# Tuning an antibody against a DUF1330 protein

The target was a DUF1330 domain-containing protein from Pseudomonadota bacteria. Its binding site centred on a short stretch running from a strand through a loop into a helix, and the binder was an antibody Fv, a pair of heavy and light variable domains.

Target sequence: MLKKIMLSALVMASMTAHAMASRPAYYVAEFQATDPQGIKPYSEQVESTFKPYSGRFIVRGGVLDVKEGFGAQGRLVIIKFDSLKQAQDWYNSAGYQKIIPIRHRSGNSRTYIVEGQLD

Starting antibody: VH: QVQLVQSGAEVKKPGASVKVSCKAFGYIFIRDMIHWVRQAPGQGLEWVGWINPQNGRTNYAQKFQGRVTMTRDTSISTAYMELSRLRSDDTAVYYCARVHFLTQKADIWGQGTMVTVSS VL: DIQMTQSPSSVSASVGDRVTIACRASESIEKYLNWYQQRPGKAPQLLIYAASKLESGVPSRFSGSGSGTDFTLTINSLQPEDFATYYCQQAYSKNRTFGGGTKLEIK

The predicted pose of the binder on its target:
Amino acid sequence: MLKKIMLSALVMASMTAHAMASRPAYYVAEFQATDPQGIKPYSEQVESTFKPYSGRFIVRGGVLDVKEGFGAQGRLVIIKFDSLKQAQDWYNSAGYQKIIPIRHRSGNSRTYIVEGQLD
Amino acid sequence: QVQLVQSGAEVKKPGASVKVSCKAFGYIFIRDMIHWVRQAPGQGLEWVGWINPQNGRTNYAQKFQGRVTMTRDTSISTAYMELSRLRSDDTAVYYCARVHFLTQKADIWGQGTMVTVSS
Amino acid sequence: DIQMTQSPSSVSASVGDRVTIACRASESIEKYLNWYQQRPGKAPQLLIYAASKLESGVPSRFSGSGSGTDFTLTINSLQPEDFATYYCQQAYSKNRTFGGGTKLEIK
Repeated sequence: MLKKIMLSALVMASMTAHAMASRPAYYVAEFQATDPQGIKPYSEQVESTFKPYSGRFIVRGGVLDVKEGFGAQGRLVIIKFDSLKQAQDWYNSAGYQKIIPIRHRSGNSRTYIVEGQLD
Repeated sequence: QVQLVQSGAEVKKPGASVKVSCKAFGYIFIRDMIHWVRQAPGQGLEWVGWINPQNGRTNYAQKFQGRVTMTRDTSISTAYMELSRLRSDDTAVYYCARVHFLTQKADIWGQGTMVTVSS
Repeated sequence: DIQMTQSPSSVSASVGDRVTIACRASESIEKYLNWYQQRPGKAPQLLIYAASKLESGVPSRFSGSGSGTDFTLTINSLQPEDFATYYCQQAYSKNRTFGGGTKLEIK
């Protein structure tokens, strides 16, 4: 009786864990430069900080066609990650945190991480 | 209509201070920079510094370091430039200008404030 | 600071002439170069931004070109209202700098 119940619980836990594919996540940034020269070291380094965490650019300063409201304030960047945890781990990583002060002193930004849907 | 309206002309003695105001109309004050530019009689344009109205951060030309202070009051959409320890060669028209964060263009200028420093 | 050198310091020309004004930066500023017009007794007005982009409302006889260190402003078919002083300005470094200006006089 007890072995049968414990085995069913293990199978259920394994099945739920096995079925839980990771949702992608997106780091979204709007950047308004006060110092175009000063941001360059950040721009040159940032990709190397997120690649180990599955990050890749999917929007990098593309043209904004604003339909309603104000739209993004500044240059828009979107970096896609394979999971929310990977995006969060990247943001908190030593590599990224080392360069983030460059972005802070070179302009204004509004940034957030959002979890996406499975396909 | 978008405009910048500056305070009136000032006459000062050497060693005094002057504070010039620049009130913004017709746009969201914190979404663009305010730059200050001066022009001595018969001379060219000289950049004094900028303020980021969103966070109050400033950057000053080296020759004004220690003598200029730029501030803003977001509740009344007004930027200020204060120049201390005035000298006769500070006699100039002082302009404020709106500078777009994305394009770095100064598209709206105040009417100018004449500051005369004489003994 | 990035030094901006304009030439010539002044030029005399007739209505209908083509005028070219040069601006040189002491180091590369990419395309972060603006041109301003200042008529006597007035605040400066933006003509060109990002080296070559014409500001809204500016006549098409004005054009800008260049990148890196060497830039030009061209006025095709000079008009009487173009009598003014012209300034270039780099907007690349946090310490912005202006050129010395070019005074355009109508003969």

Residues are numbered sequentially along each chain, not by an antibody scheme. The central stretch ran from target Q32 to K40, flanked by a patch around F70 and Q73 and another around H104 and N108.

All structures and binding effects were computed with a model, not measured. Each round made one substitution in the parent, the best design up to that point.

## Round 1: Heavy N55E

Heavy N55E came out far behind in the prediction and was dropped. In CDR-H2, the asparagine had only grazed target N108, yet with glutamate the antibody could not be placed reliably. So faint a contact hardly explained the loss, though the extra length and charge may have been difficult to accommodate.

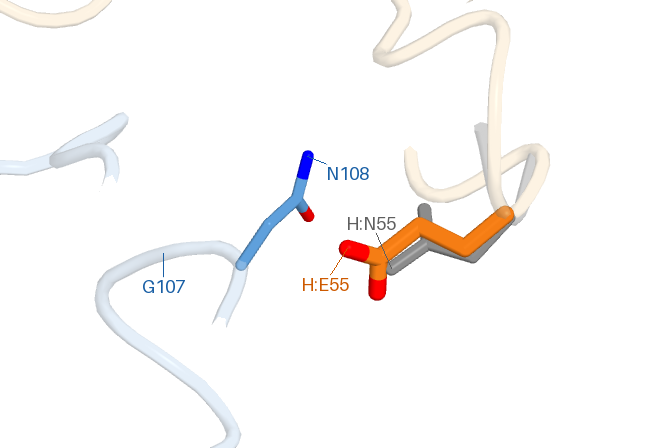
Heavy N55E overlaid on the parent's pose near target G107 and N108, with the old side chain gray, the new one orange and target residues blue. Here and below, any dashes link polar atoms that lie close in one sampled model; the text follows the consensus of the predictions, so the two can differ.

## Round 2: Light Y92E

Predicted binding was greatly reduced by light Y92E, so the parent stayed. This CDR-L3 tyrosine had rested against target Q37 and K40, with a backbone-to-backbone hydrogen bond to Q37. Glutamate might seem a natural partner for lysine, but no dependable complex emerged, suggesting that charge could not replace the ring's broad surface.

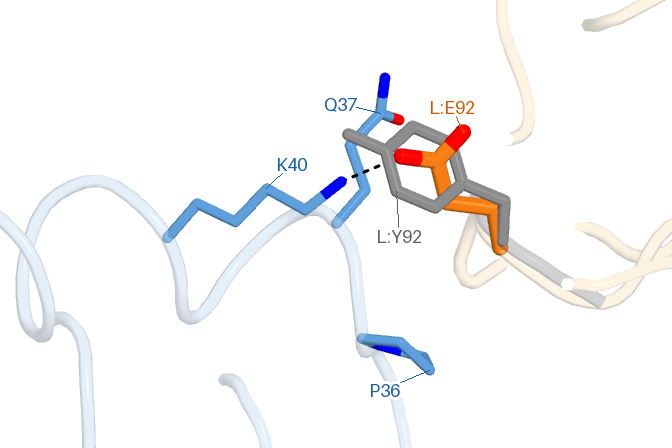
Light Y92E beside target P36, Q37 and K40.

## Round 3: Light S93T

Light S93T left predicted binding essentially unchanged and was not kept. The CDR-L3 serine had brushed target D35 and Q37, while threonine, with its extra methyl group, settled against Q37. That closer contact apparently added little.

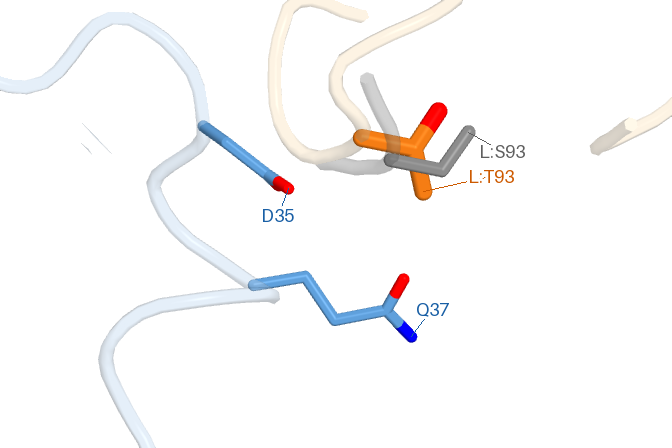
Light S93T near target D35 and Q37.

## Round 4: Light Y92R

Light Y92R was predicted to diminish binding sharply and was discarded. Where tyrosine had lain against target Q37 and K40, arginine yielded no trustworthy binding arrangement. Repulsion from K40 was possible, but with both charges faring badly, loss of the aromatic ring was the simpler explanation.

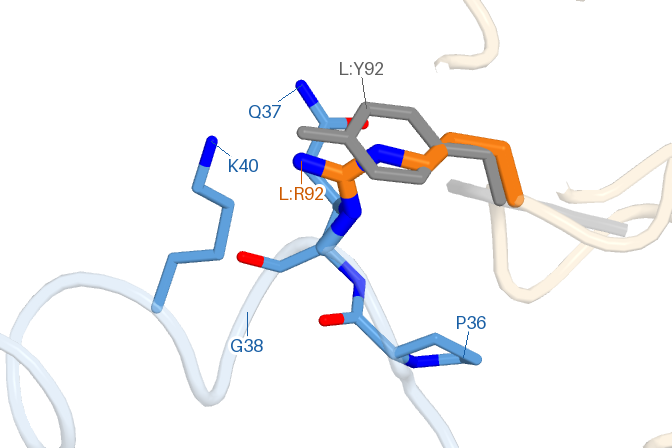
Light Y92R with target P36, Q37, G38 and K40.

## Round 5: Heavy F101Y

Heavy F101Y came out ahead in the prediction and became the parent. The CDR-H3 phenylalanine had leaned on target Q32 and T34. Tyrosine kept those contacts, reached A33 and formed a hydrogen bond to N108, although heavy R31 lost its close fit against target Q73. The hydroxyl probably helped by engaging a polar neighbour while the ring kept its role.

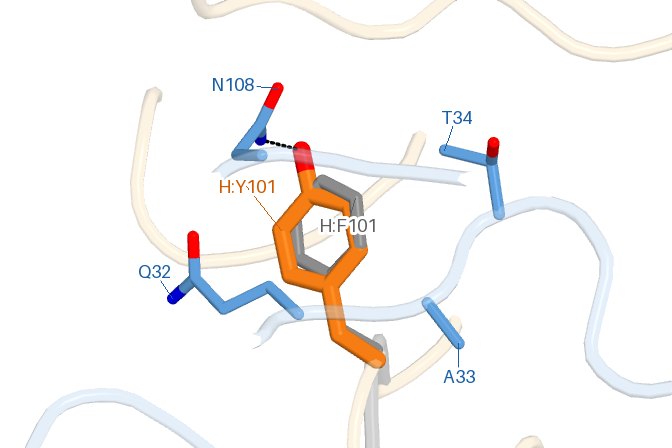
Heavy F101Y among target Q32, A33, T34 and N108.

## Round 6: Light R96E

With light R96E, predicted binding was severely reduced, and the parent stood. The CDR-L3 arginine had hydrogen-bonded to the backbone of target T34, whereas the variant's placement was uncertain. Arginine can donate a hydrogen bond to a backbone carbonyl and a charged glutamate cannot, which plausibly contributed.

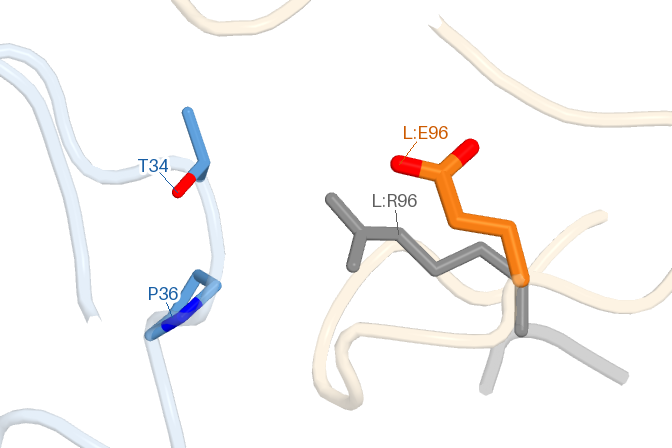
Light R96E near target T34 and P36.

## Round 7: Heavy Y101V

Heavy Y101V fell far behind in the prediction and was rejected. Valine still met target Q32 but gave up the tyrosine's contacts with A33, T34 and N108. Heavy N55 gained a hydrogen bond to target N108, while heavy N52 and Q54 lost contacts. A short, branched side chain seemed unable to span this surface.

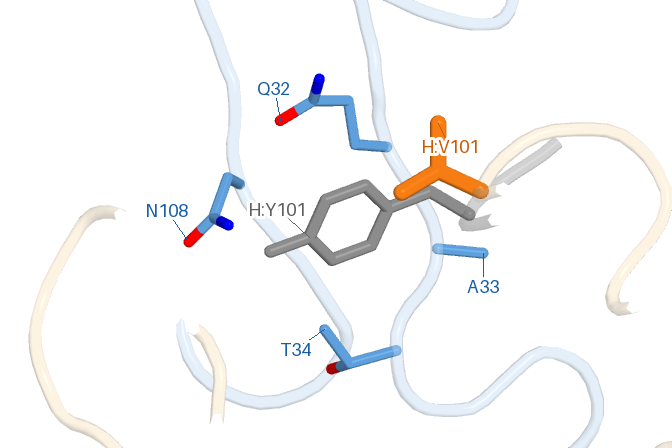
Heavy Y101V with target Q32, A33, T34 and N108.

## Round 8: Light Y32V

Light Y32V was predicted to diminish binding greatly, so tyrosine stayed. Its ring, in CDR-L1, had sat against target P36, and with valine the complex could not be modelled with confidence. Aromatic faces pair well with proline rings, and valine probably lacked the reach and area to do the same.

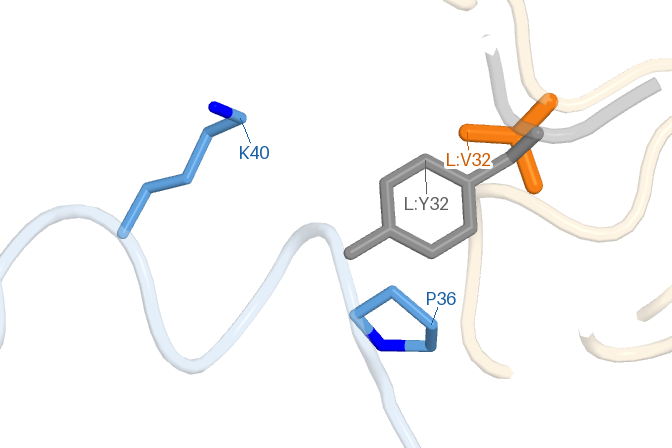
Light Y32V beside target P36 and K40.

## Round 9: Heavy W50S

Predicted binding was much reduced by heavy W50S, which was set aside. The CDR-H2 tryptophan had pressed against target T34, but serine made no lasting contact. Heavy Y101 also lost T34 while gaining target G74, and the backbone of heavy R31 found a hydrogen bond to target Q32. These gains apparently could not offset the looser fit around T34.

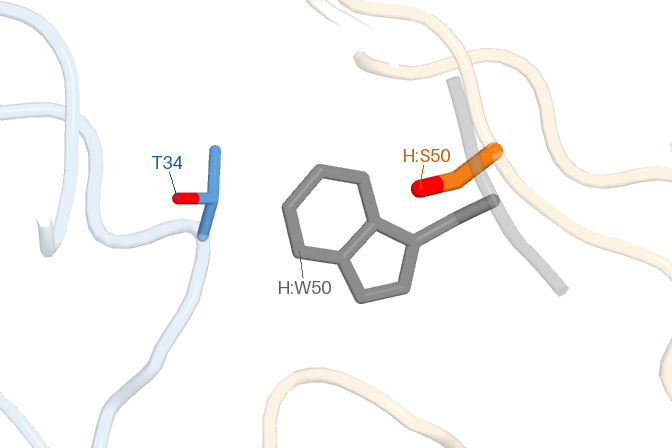
Heavy W50S next to target T34.

## Round 10: Heavy N52V

Heavy N52V was predicted to boost binding and joined F101Y in the parent. The CDR-H2 asparagine had contacted target T34 and hydrogen-bonded to N108, whereas valine only skimmed both. Heavy N55 picked up a hydrogen bond to N108 and heavy R31 regained its fit against target Q73, while heavy Q54 lost its hydrogen bonds to target Q32 and N108. The loop may have found a better arrangement, but the contacts alone did not explain the gain.

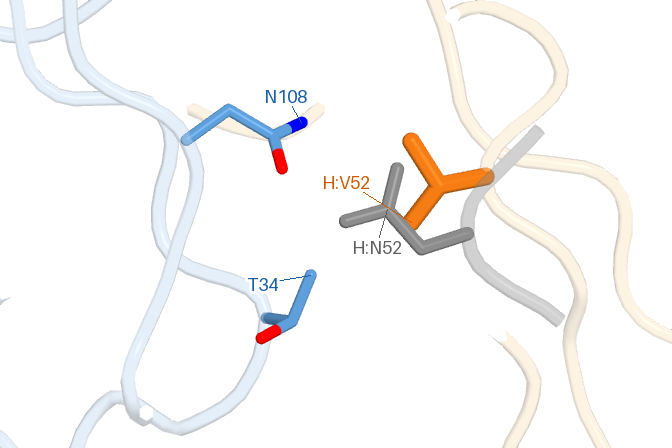
Heavy N52V near target T34 and N108.

## Round 11: Heavy Q54N

Heavy Q54N came out about level in the prediction, leaving the parent in place. This CDR-H2 glutamine now made only a glancing contact with target Q32, and the shorter asparagine had no consistent partner. There was probably little to lose.

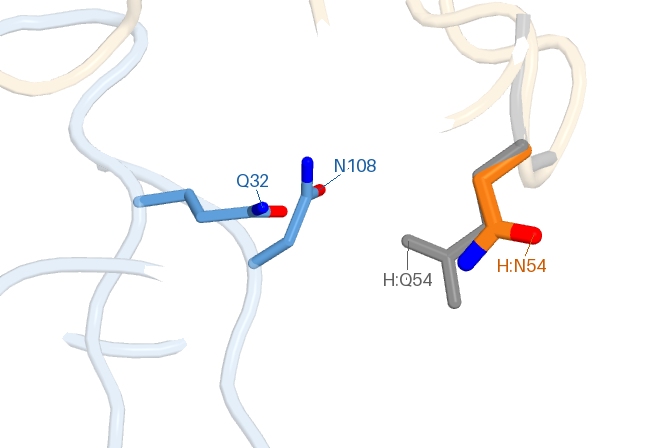
Heavy Q54N with target Q32 and N108.

## Round 12: Heavy Y101Q

Predicted binding was reduced with heavy Y101Q, and tyrosine was retained. Glutamine stayed against target Q32 and hydrogen-bonded to its backbone, and the backbone of heavy R31 also bonded to Q32. However, the tyrosine's contacts with target T34 and N108 disappeared. The new polar interactions seemed to compensate only in part.

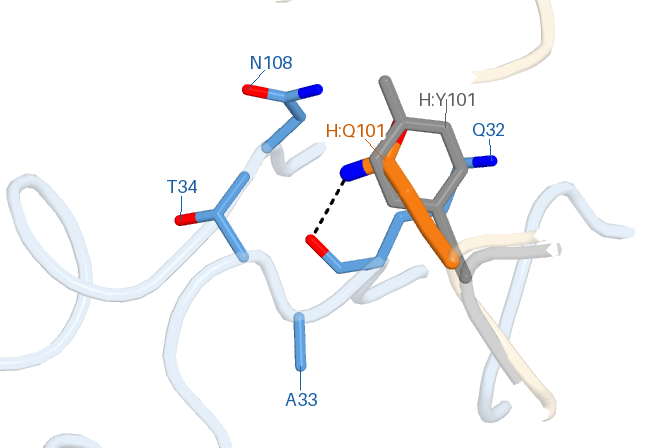
Heavy Y101Q among target Q32, A33, T34 and N108.

## Round 13: Heavy Y101L

Heavy Y101L finished far behind the parent in the prediction and was dropped. Leucine preserved contact with target Q32 and T34, and heavy L102 reached target G74, but the hydrogen bond from position 101 to N108 was gone. Hydrophobic bulk alone appeared a poor substitute for a flat ring with a polar tip.

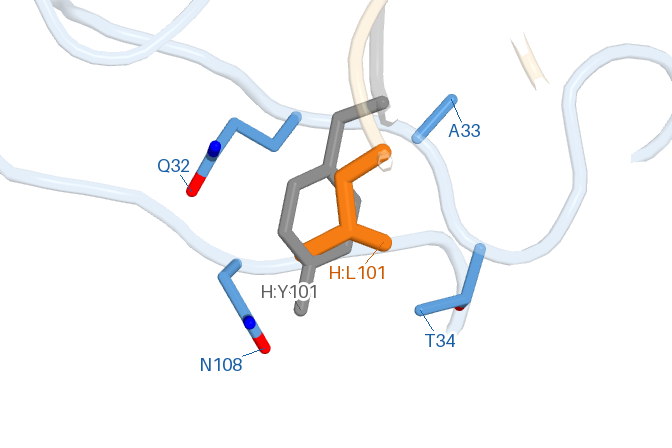
Heavy Y101L beside target Q32, A33, T34 and N108.

## Round 14: Heavy H100R

Predicted binding was improved by heavy H100R, which was carried forward. Neither histidine nor arginine at this CDR-H3 position touched the target consistently. The neighbours changed instead: heavy Y101 closed onto target A33, and heavy L102 onto target G74. The benefit was therefore probably indirect, perhaps through the shape of the loop.

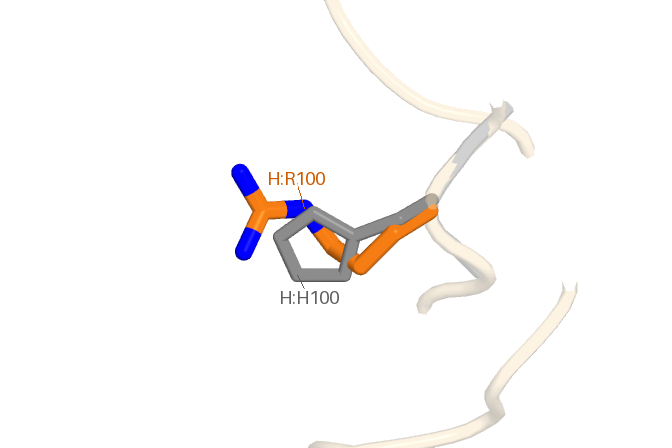
Heavy H100R, with no target residue near enough to be drawn.

## Round 15: Heavy Q54S

Heavy Q54S left predicted binding about the same and was not adopted. Serine traded a faint contact with target Q32 for one with N108, and heavy L102 slipped away from target G74. As with asparagine, shortening this side chain seemed to matter little.

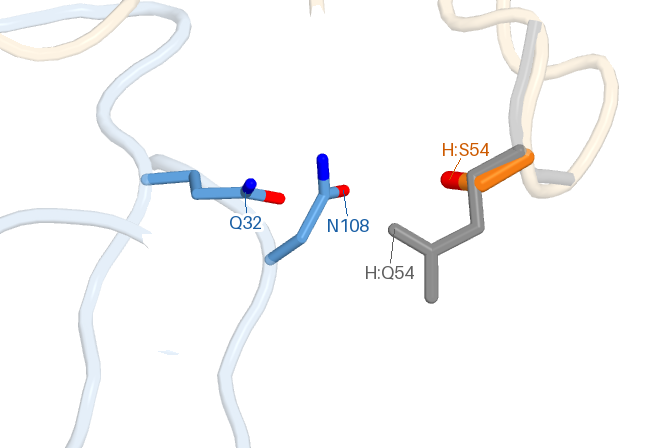
Heavy Q54S near target Q32 and N108.

## Round 16: Heavy Y101E

Heavy Y101E was predicted to diminish binding steeply, so the parent held. Glutamate lay against target Q32 and hydrogen-bonded to it, but lost the tyrosine's contacts with A33 and N108. New hydrogen bonds linked heavy I30 and Q54 to target Q73, and heavy R31 to the backbone of target F70. They presumably could not repay the missing ring and the cost of bringing a charge into the interface.

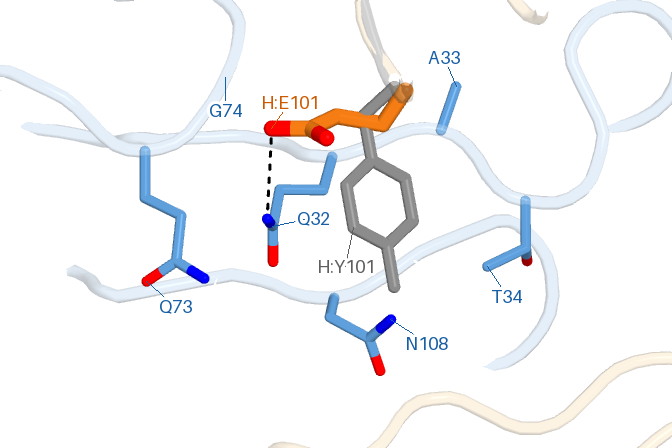
Heavy Y101E with target Q32, A33, T34, Q73, G74 and N108.

## Round 17: Light K94H

Light K94H came out behind in the prediction and was not kept. At this CDR-L3 position, both residues rested against target D35 and hydrogen-bonded to it through their backbone, so the contacts did not explain the difference. Lysine's positive charge may have suited the aspartate better than a mostly neutral histidine.

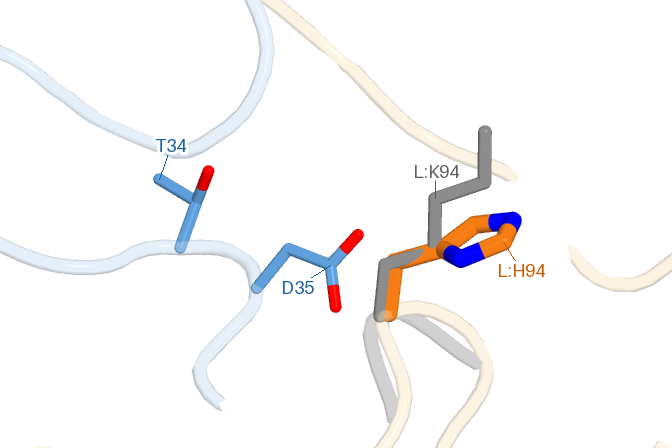
Light K94H beside target T34 and D35.

## The final design

The best design was the parent established in round 14, carrying heavy N52V, H100R and F101Y with the light chain unchanged. It came out far ahead of the starting antibody in the prediction, and its interface was modelled with confidence.

Final antibody: VH: QVQLVQSGAEVKKPGASVKVSCKAFGYIFIRDMIHWVRQAPGQGLEWVGWIVPQNGRTNYAQKFQGRVTMTRDTSISTAYMELSRLRSDDTAVYYCARVRYLTQKADIWGQGTMVTVSS VL: DIQMTQSPSSVSASVGDRVTIACRASESIEKYLNWYQQRPGKAPQLLIYAASKLESGVPSRFSGSGSGTDFTLTINSLQPEDFATYYCQQAYSKNRTFGGGTKLEIK

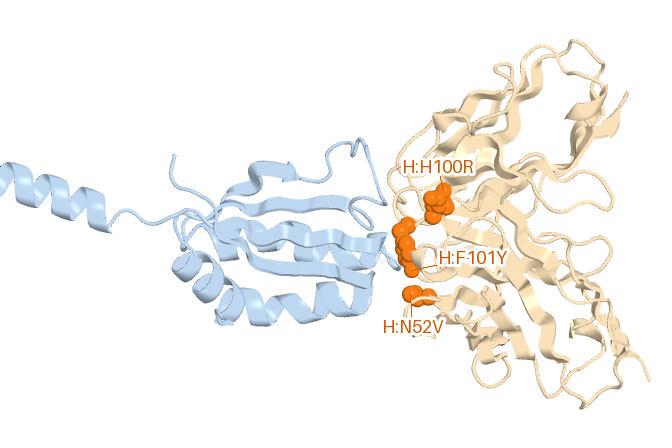
The whole final complex, with the target pale blue, the antibody pale orange and the side chains that differ from the start as orange spheres.

## What this target wants from a binder

The predictions favored aromatic side chains along the central stretch: heavy W50 at target T34, light Y32 at P36, and light Y92 across P36, Q37 and K40. At heavy 101 they favored tyrosine, whose ring covered target Q32 and A33 while its hydroxyl could bond to N108. Phenylalanine and glutamine trailed it, and valine, leucine and glutamate trailed far behind.

Near target T34 and D35, the predictions preferred the basic light R96 and K94 to the replacements tried. They also favored valine at heavy 52, asparagine at heavy 55 as a partner for target N108, and arginine at heavy 100 despite its lack of direct contact. Heavy 54 and light 93 tolerated small polar replacements without benefit. Other modelled contacts, including heavy I28 and R31 at target F70 and the salt bridge from light E30 to target K40, were never tested by substitution.

On this computed evidence, the things to avoid were smaller or charged replacements for the interface aromatics, and glutamate at heavy 55 or light 96. Extra hydrogen bonds did not rescue a design that had given up one of those rings.